Sequence edits to an antibody Fv designed against ribosomal protein bL21

The target is large ribosomal subunit protein bL21 from the Terrabacteria group.

Target sequence: MFAIIETGGKQILVKEGQTIFIEKIEGQEGSTVKFDKVLLVGEKIGKPYLEKAYVEGVIQKQGKSKKIIVYRHNAKSTHKRKLGHRQPYTRVEVKKIVG

Starting VH and VL, each numbered sequentially along its chain: VH: QVQLQQSGAELVRPGTSVKVSCKASGYSSKVSMIQWIKQRPGQGLEWIGVIVLLYGIGDYNANFKGKATLTADKSSSIVYMQLSSLTSDDSAVYFCARLTDTEDYYNDYWGQGTTLTVSS VL: DVVMTQTPLSLPVSLGDQASISCSSSQSLLTYSGNNNFHWYLQKPGQSPKLLIYKVSNRASGVPDRFSGSGSGTYFTLKISRVEAEDLGVYFCSQNTKQPETFGGGTKLEIK

The two are predicted to dock like this:
Amino acid sequence: MFAIIETGGKQILVKEGQTIFIEKIEGQEGSTVKFDKVLLVGEKIGKPYLEKAYVEGVIQKQGKSKKIIVYRHNAKSTHKRKLGHRQPYTRVEVKKIVG
Amino acid sequence: QVQLQQSGAELVRPGTSVKVSCKASGYSSKVSMIQWIKQRPGQGLEWIGVIVLLYGIGDYNANFKGKATLTADKSSSIVYMQLSSLTSDDSAVYFCARLTDTEDYYNDYWGQGTTLTVSS
Amino acid sequence: DVVMTQTPLSLPVSLGDQASISCSSSQSLLTYSGNNNFHWYLQKPGQSPKLLIYKVSNRASGVPDRFSGSGSGTYFTLKISRVEAEDLGVYFCSQNTKQPETFGGGTKLEIK
């Protein structure tokens, strides 16, 4: 069974046992989190959310991504501009999908 | 019966981009998960990524992030794969396949394949 | 990534022979729900891969009963009791327990 959840303003496809990297959420490593903004479980489609559906996971790590290059469009220049940025993230193992 | 019809063979130059299509037809699924799989001559099969047709939401093999972009047009039941910055390593047959939406996670229907040749 | 190691690479046979193909995984393929998401595909010459056996031992629709799959955890086997000409091609094992989905290198079943 798979689901689509919404977290950090993004929609993410998940299945049980999957490790996902999401926008940082609060919680200690090892704690359980619940995702209740569920757009889809199996063949069930939310409008926009399935009221009784949720996904449970365990926070594995709170971290920051490696440095990325952010492309910035300048109307006056044809040269690309590089900006360094490290995005905070939470690594979660999906334990249970309830739909 | 579900059928996956892919776009025709492509001969392209290095450094360009190409967009391959996969049209799902048949008895229908409310939700279709379409995967893309690469097969180079003498090489095995390599998973590129998956997209949910209804939402246009998917996930990618890390090896193909930045190389492949999956999009969907749900009104026409077409999935697209764009490959960018093409090199000779991108020359392969590319398959779309339907991933089951049950807990079994196998590819039950495959497209006919699209041959991409990247040559100077 | 889960590495799928398939043996043999090539399997020459005479028609009517038994054939056996092995596939091992670098990690257990059991899910929390107790499933092994391990599958076999057959790619005949000039064709796409087609599902042969899903979840270790279940034959796909239209697959004759001379095909059987077995195994658990990290070691899996496909057997063909009597090879026919229509069975020739390349066999791939796959796993989809852990992302990315990964495939074995293939076994070419061919006439010697």

All structures and effects of sequence changes described here are computed predictions, not measurements.

The first mutant is VH V52A/Y55W, in CDR-H2. Val52 packs against target Ile4 and Leu13, while Tyr55 lies against target Ile4, Leu39 and Leu40 and hydrogen-bonds to the Leu39 backbone. The pair is predicted to underperform the starting design, which is retained. The mutant cannot be placed reliably on the target. Alanine may leave a gap on these hydrophobic strands, or tryptophan may crowd them, but the effects cannot be separated.

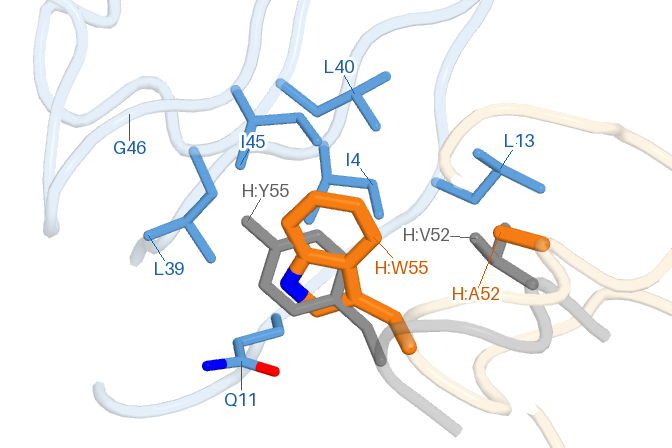
VH V52A/Y55W near target Ile4, Leu13, Leu39 and Leu40, with old side chains in gray, new ones in orange and target residues in blue. Each close-up shows one of several predicted models, with close polar atoms joined by dashes; the description keeps to bonds found in a majority of the models.

In VH I57T/D101N, the original Ile57 of CDR-H2 touches target Ile4 and Gln11, and Asp101 of CDR-H3 sits against the like-charged target Glu43. Predicted binding remains comparable, and neither edit is kept. Thr57 hydrogen-bonds to Gln11 and touches Leu13 but leaves Ile4, while Asn101 rests on target Gly42 and bonds to its backbone. Relief of charge repulsion may be offset by lost hydrophobic contact, or both edits may matter little.

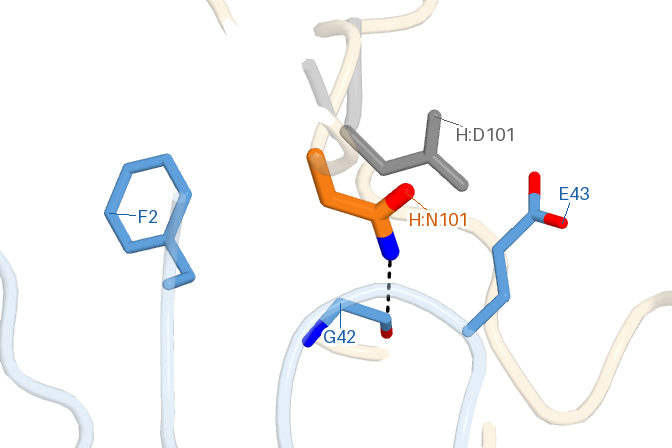
VH D101N with target Phe2, Gly42 and Glu43.

VH Y55F removes the hydroxyl from Tyr55, the residue that bonds to the target Leu39 backbone. This variant is predicted to be a better binder than the starting design and becomes the best design so far. Phe55 keeps the contacts with target Ile4, Leu39 and Leu40, and VH Thr102 gains a backbone-to-backbone hydrogen bond with target Met1. The lost bond at position 55 is evidently dispensable, perhaps because it does not repay the cost of stripping water from a hydroxyl in such nonpolar surroundings.

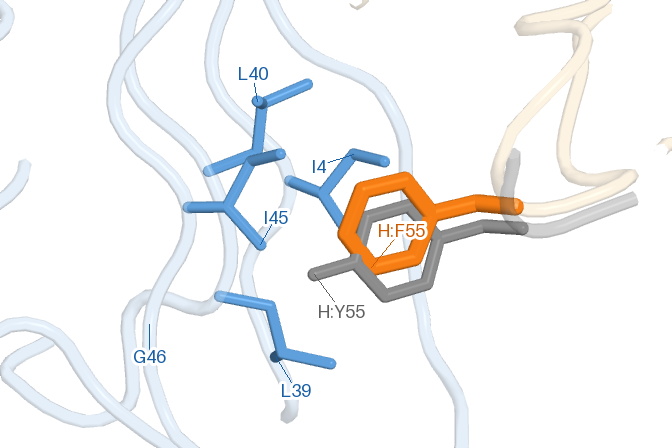
VH Y55F with target Ile4, Leu39, Leu40 and Ile45.

The next mutant combines VH I57Y with VL N96L. Ile57 rests on target Ile4 and Gln11, and Asn96 of CDR-L3 hydrogen-bonds to target Lys15 in the starting model. The combination is predicted to fall far below the best design so far and is dropped. No dependable bound structure emerges. Tyrosine may be too bulky for the site, and leucine has no side-chain group to bond with lysine, but either edit could be responsible.

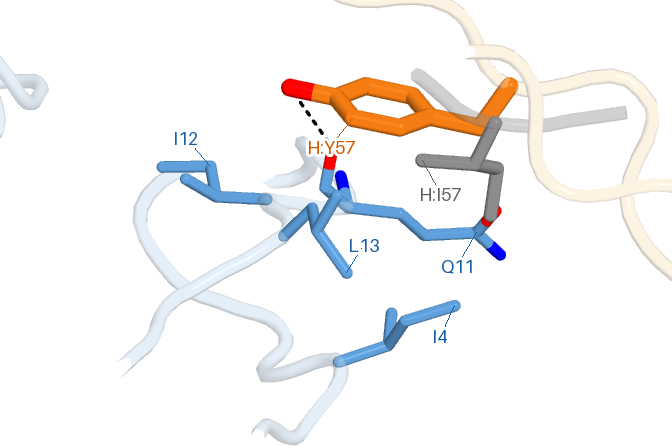
VH I57Y with target Ile4, Gln11, Ile12 and Leu13.

VH V52L with VL S33K changes the valine that spans target Ile4 and Leu13 and a CDR-L1 serine that only grazes target Glu16. Modelled binding deteriorates, so both edits are discarded. Lys33 forms a salt bridge with Glu16, while Leu52 retains Ile4 but loses Leu13. The compact, branched valine may fit these two residues better than leucine does. Lysine could also contribute to the decline, since an exposed salt bridge often yields little net benefit.

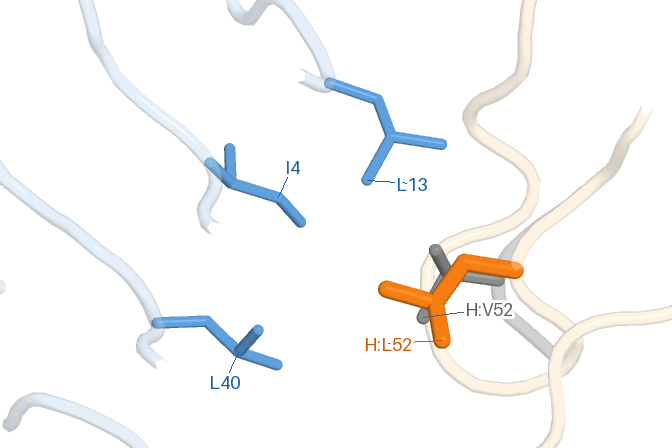
VH V52L with target Ile4, Leu13 and Leu40.

VL Y32D replaces a CDR-L1 tyrosine that, in the current model, just brushes target Lys95. The variant is expected to bind as well as the best design so far and is not adopted. Asp32 makes no persistent contact despite its complementary charge, and the backbone bond between VH Thr102 and target Met1 disappears. The tyrosine ring appears to contribute little at this stage.

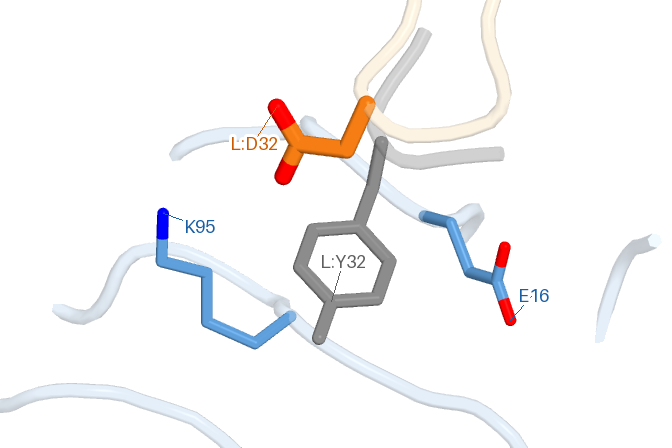
VL Y32D with target Glu16 and Lys95.

VH T100Y/D101N alters adjacent CDR-H3 residues. Thr100 has no lasting contact with the target, and Asp101 still lies against target Glu43. The pair is predicted to outperform the best design so far, and both edits are carried forward. Tyr100 merely skims Glu43, whereas Asn101 packs against target Met1, Phe2 and Gly42 and hydrogen-bonds to the backbones of Phe2 and Gly42. VH Val31 also reaches Glu43 and VH Val50 reaches Phe2, although the Thr102 bond to Met1 is lost. A neutral amide plausibly avoids repulsion while satisfying exposed backbone groups. However, D101N gave no net gain alongside I57T, so it cannot take sole credit.

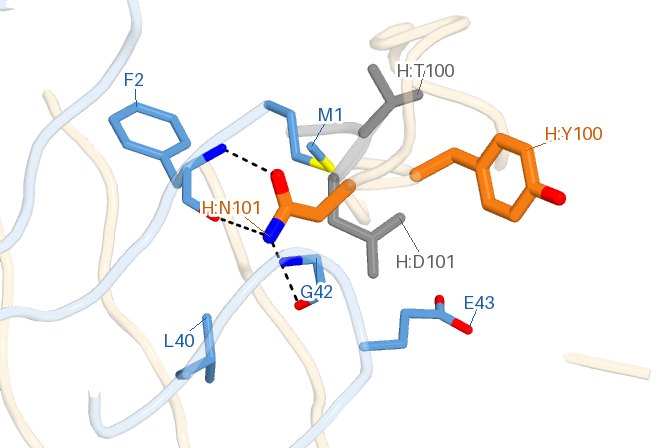
VH T100Y/D101N with target Met1, Phe2, Gly42 and Glu43.

VH L54V shortens a CDR-H2 leucine that leans on target Ile45. Computed binding is essentially unchanged, and leucine stays. Val54 is only just in reach of Ile45, which suggests that close packing at this spot adds little.

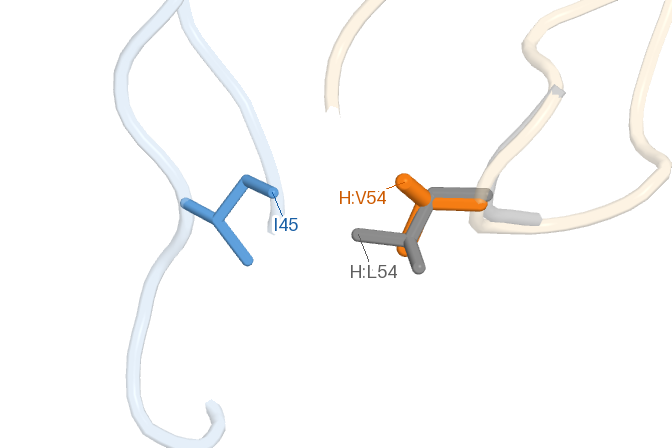
VH L54V with target Ile45.

VH Y100R is paired with VL S33N. Tyr100 lightly touches target Glu43, and Ser33 now hydrogen-bonds to target Glu16. The mutant is predicted to be as good a binder as the best design so far, which is retained. Neither new side chain holds a contact, though VH Thr102 comes to rest on Glu43. Arginine thus finds no stable salt bridge with the nearby glutamate, and both positions seem tolerant of these changes.

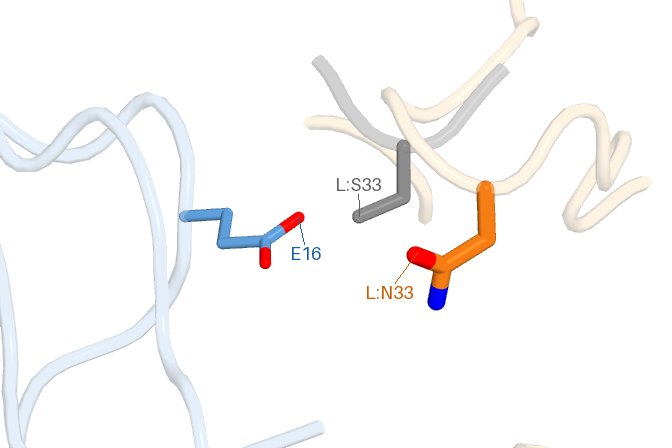
VL S33N with target Glu16.

In VH M33F/Y105F, the original Met33 of CDR-H1 lies against target Phe2 and Leu13. Tyr105 of CDR-H3 contacts target Met1, Phe2 and Lys15 and hydrogen-bonds to the lysine. The pair is predicted to surpass the best design so far and takes its place. Phe33 keeps both of the methionine's partners and adds target Leu40, while Phe105 preserves the tyrosine's packing without the hydrogen bond. Contact with target Glu43 passes from VH Val31 to VH Thr102. Fuller coverage of the hydrophobic patch by a rigid ring is a likely reason, although neither edit is tested alone.

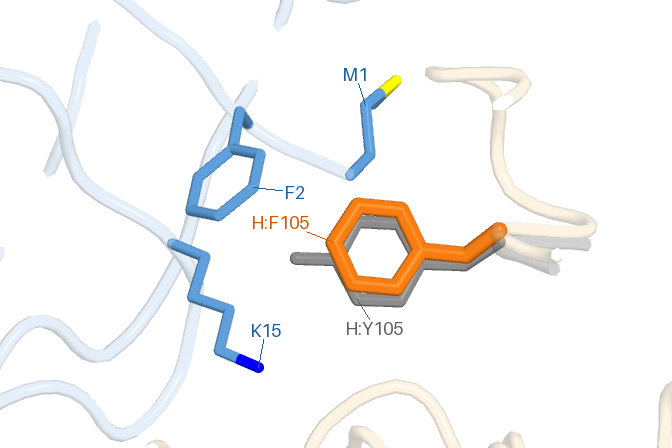
VH Y105F with target Met1, Phe2 and Lys15.

VH K30T/I57T changes a CDR-H1 lysine with no regular target contact and the isoleucine that meets target Ile4 and Gln11. Predicted binding deteriorates sharply, and the edits are discarded. Thr30 remains unengaged, and Thr57 touches only target Leu13. In CDR-H3, VH Leu99 leaves target Phe2, and Asn101 loses its bonds to the Phe2 and Gly42 backbones. That loosening could account for the decline, but the local contacts do not explain how it arises. Since I57T appeared earlier without a net penalty, K30T or the combination may be at fault.

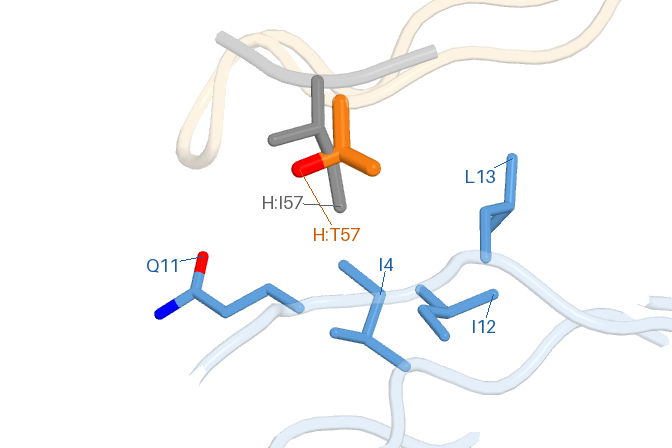
VH I57T with target Ile4, Gln11, Ile12 and Leu13.

VH I57V/Y100L trims the isoleucine on target Ile4 and Gln11 and replaces the tyrosine at the edge of target Glu43. The variant is modelled as equal to the best design so far and is not kept. Val57 holds Ile4 but gives up Gln11, and Leu100 touches Glu43 as faintly as tyrosine does. VL Ser33 also loses its hydrogen bonds to target Glu16. A smaller branched residue seems sufficient at 57, and position 100 again shows no need for a ring.

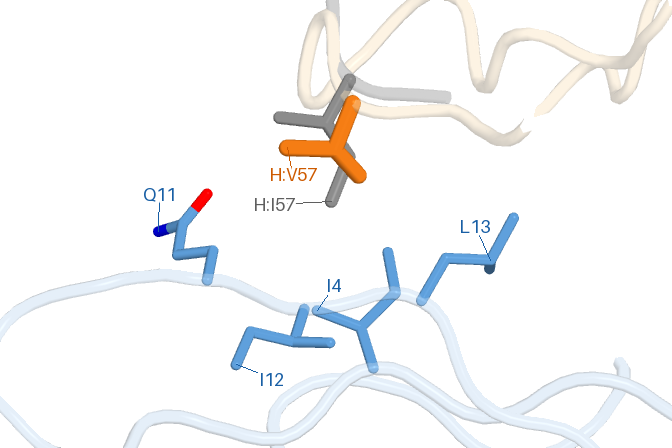
VH I57V with target Ile4, Gln11, Ile12 and Leu13.

VH S28T adds a methyl group to a CDR-H1 serine that does not engage the target. The edit is predicted to match the best design so far, and serine is retained. Thr28 likewise makes no sustained contact, as expected for a conservative change outside the interface. VH Thr102 slips off target Glu43 without evident cost.

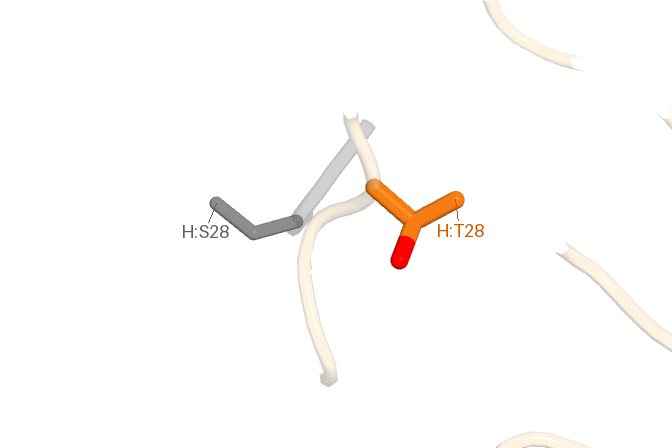
VH S28T, with no target residue near enough to be drawn.

In VH I57P/F105E, the residues replaced are Ile57, on target Ile4 and Gln11, and Phe105, on target Met1, Phe2 and Lys15. Computed binding deteriorates greatly, and neither edit is kept. Pro57 has no stable target contact. Glu105 forms a salt bridge with Lys15, touches Met1 and bonds to its backbone, but leaves Phe2. VH Thr102 also parts from target Glu43, and VL Ser33 loses its backbone bond to target Glu16. The new polar contacts probably cannot make up for lost hydrophobic packing at both sites, and proline may additionally distort CDR-H2.

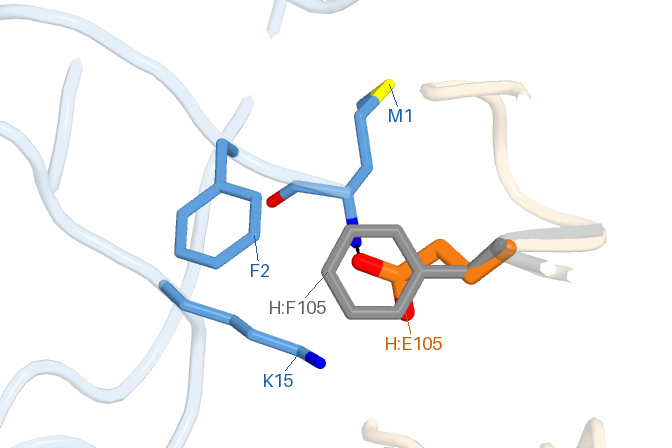
VH F105E with target Met1, Phe2 and Lys15.

VH I57T with VL T97S again changes the isoleucine on target Ile4 and Gln11, along with a CDR-L3 threonine in glancing contact with target Lys15 and Glu16. The variant is expected to bind about as well as the best design so far, which stands. Thr57 hydrogen-bonds to Gln11 and packs against it and target Ile12. Ser97 remains marginal, while VL Gln99 gains packing and a hydrogen bond with Lys15. Threonine can therefore be accommodated at 57, which suggests that it is not the sole cause of the predicted decline in K30T/I57T.

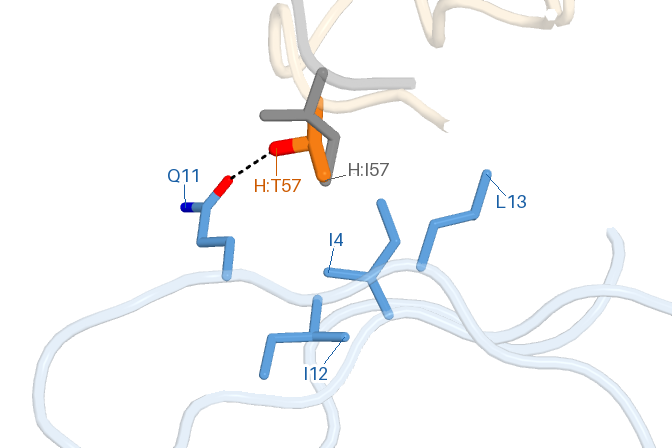
VH I57T with target Ile4, Gln11, Ile12 and Leu13.

VH F33Y/F105W enlarges two rings. Phe33 covers target Phe2, Leu13 and Leu40, and Phe105 covers target Met1, Phe2 and Lys15. The pair is predicted to underperform the best design so far and is dropped. Tyr33 keeps Phe2 but trades both leucines for contact and a hydrogen bond with the target Gly42 backbone, a bond that VH Asn101 loses. Trp105 holds Met1 and Lys15 but not Phe2. VL Asn96 gains a bond to Lys15, while VL Tyr32 loses its packing and backbone bond with target Glu16. Reduced hydrophobic packing is a plausible cause, though it cannot be assigned to one edit.

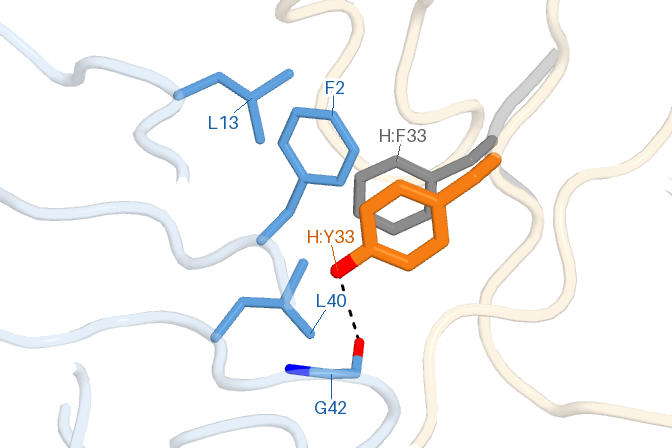
VH F33Y with target Phe2, Leu13, Leu40 and Gly42.

The best design overall carries VH M33F/Y55F/T100Y/D101N/Y105F with an unchanged VL. It is predicted to bind far better than the starting design, and its interface is modelled with confidence.

Final sequences: VH: QVQLQQSGAELVRPGTSVKVSCKASGYSSKVSFIQWIKQRPGQGLEWIGVIVLLFGIGDYNANFKGKATLTADKSSSIVYMQLSSLTSDDSAVYFCARLYNTEDFYNDYWGQGTTLTVSS VL: DVVMTQTPLSLPVSLGDQASISCSSSQSLLTYSGNNNFHWYLQKPGQSPKLLIYKVSNRASGVPDRFSGSGSGTYFTLKISRVEAEDLGVYFCSQNTKQPETFGGGTKLEIK

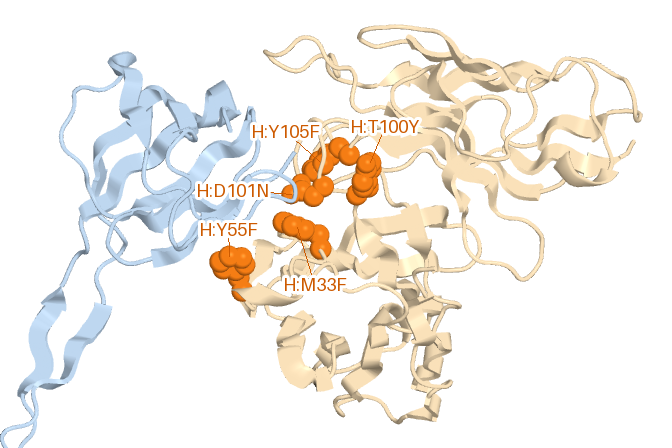
The final complex, with the target in pale blue, the binder in pale orange and side chains that differ from the start as orange spheres.

For this target, the predictions favor close nonpolar coverage of Phe2, Ile4, Leu13, Leu39 and Leu40. VH supplies it with phenylalanines at 33, 55 and 105, valine at 52 and a branched residue at 57, supported by Val50 and Leu99. Only the preference for phenylalanine over tyrosine at 55 is isolated by a single edit. Beside target Glu43, the favored design has a neutral asparagine at VH 101 that bonds to the Phe2 and Gly42 backbones. VL Tyr32, Ser33 and Asn96 add hydrogen bonds along target Lys15, Glu16, Glu93 and Lys95, although VL 32 and 33 tolerate some change, as do VH 28, 54 and 100.

With the caveat that these edits were tested in pairs, the predictions argue against resizing VH Val52, enlarging the three phenylalanines, placing tyrosine or proline at VH 57, or replacing VL Asn96 with leucine. They also advise caution at VH Lys30, despite its lack of steady contact. Mutants that gain a salt bridge while giving up hydrophobic packing are predicted to bind less well.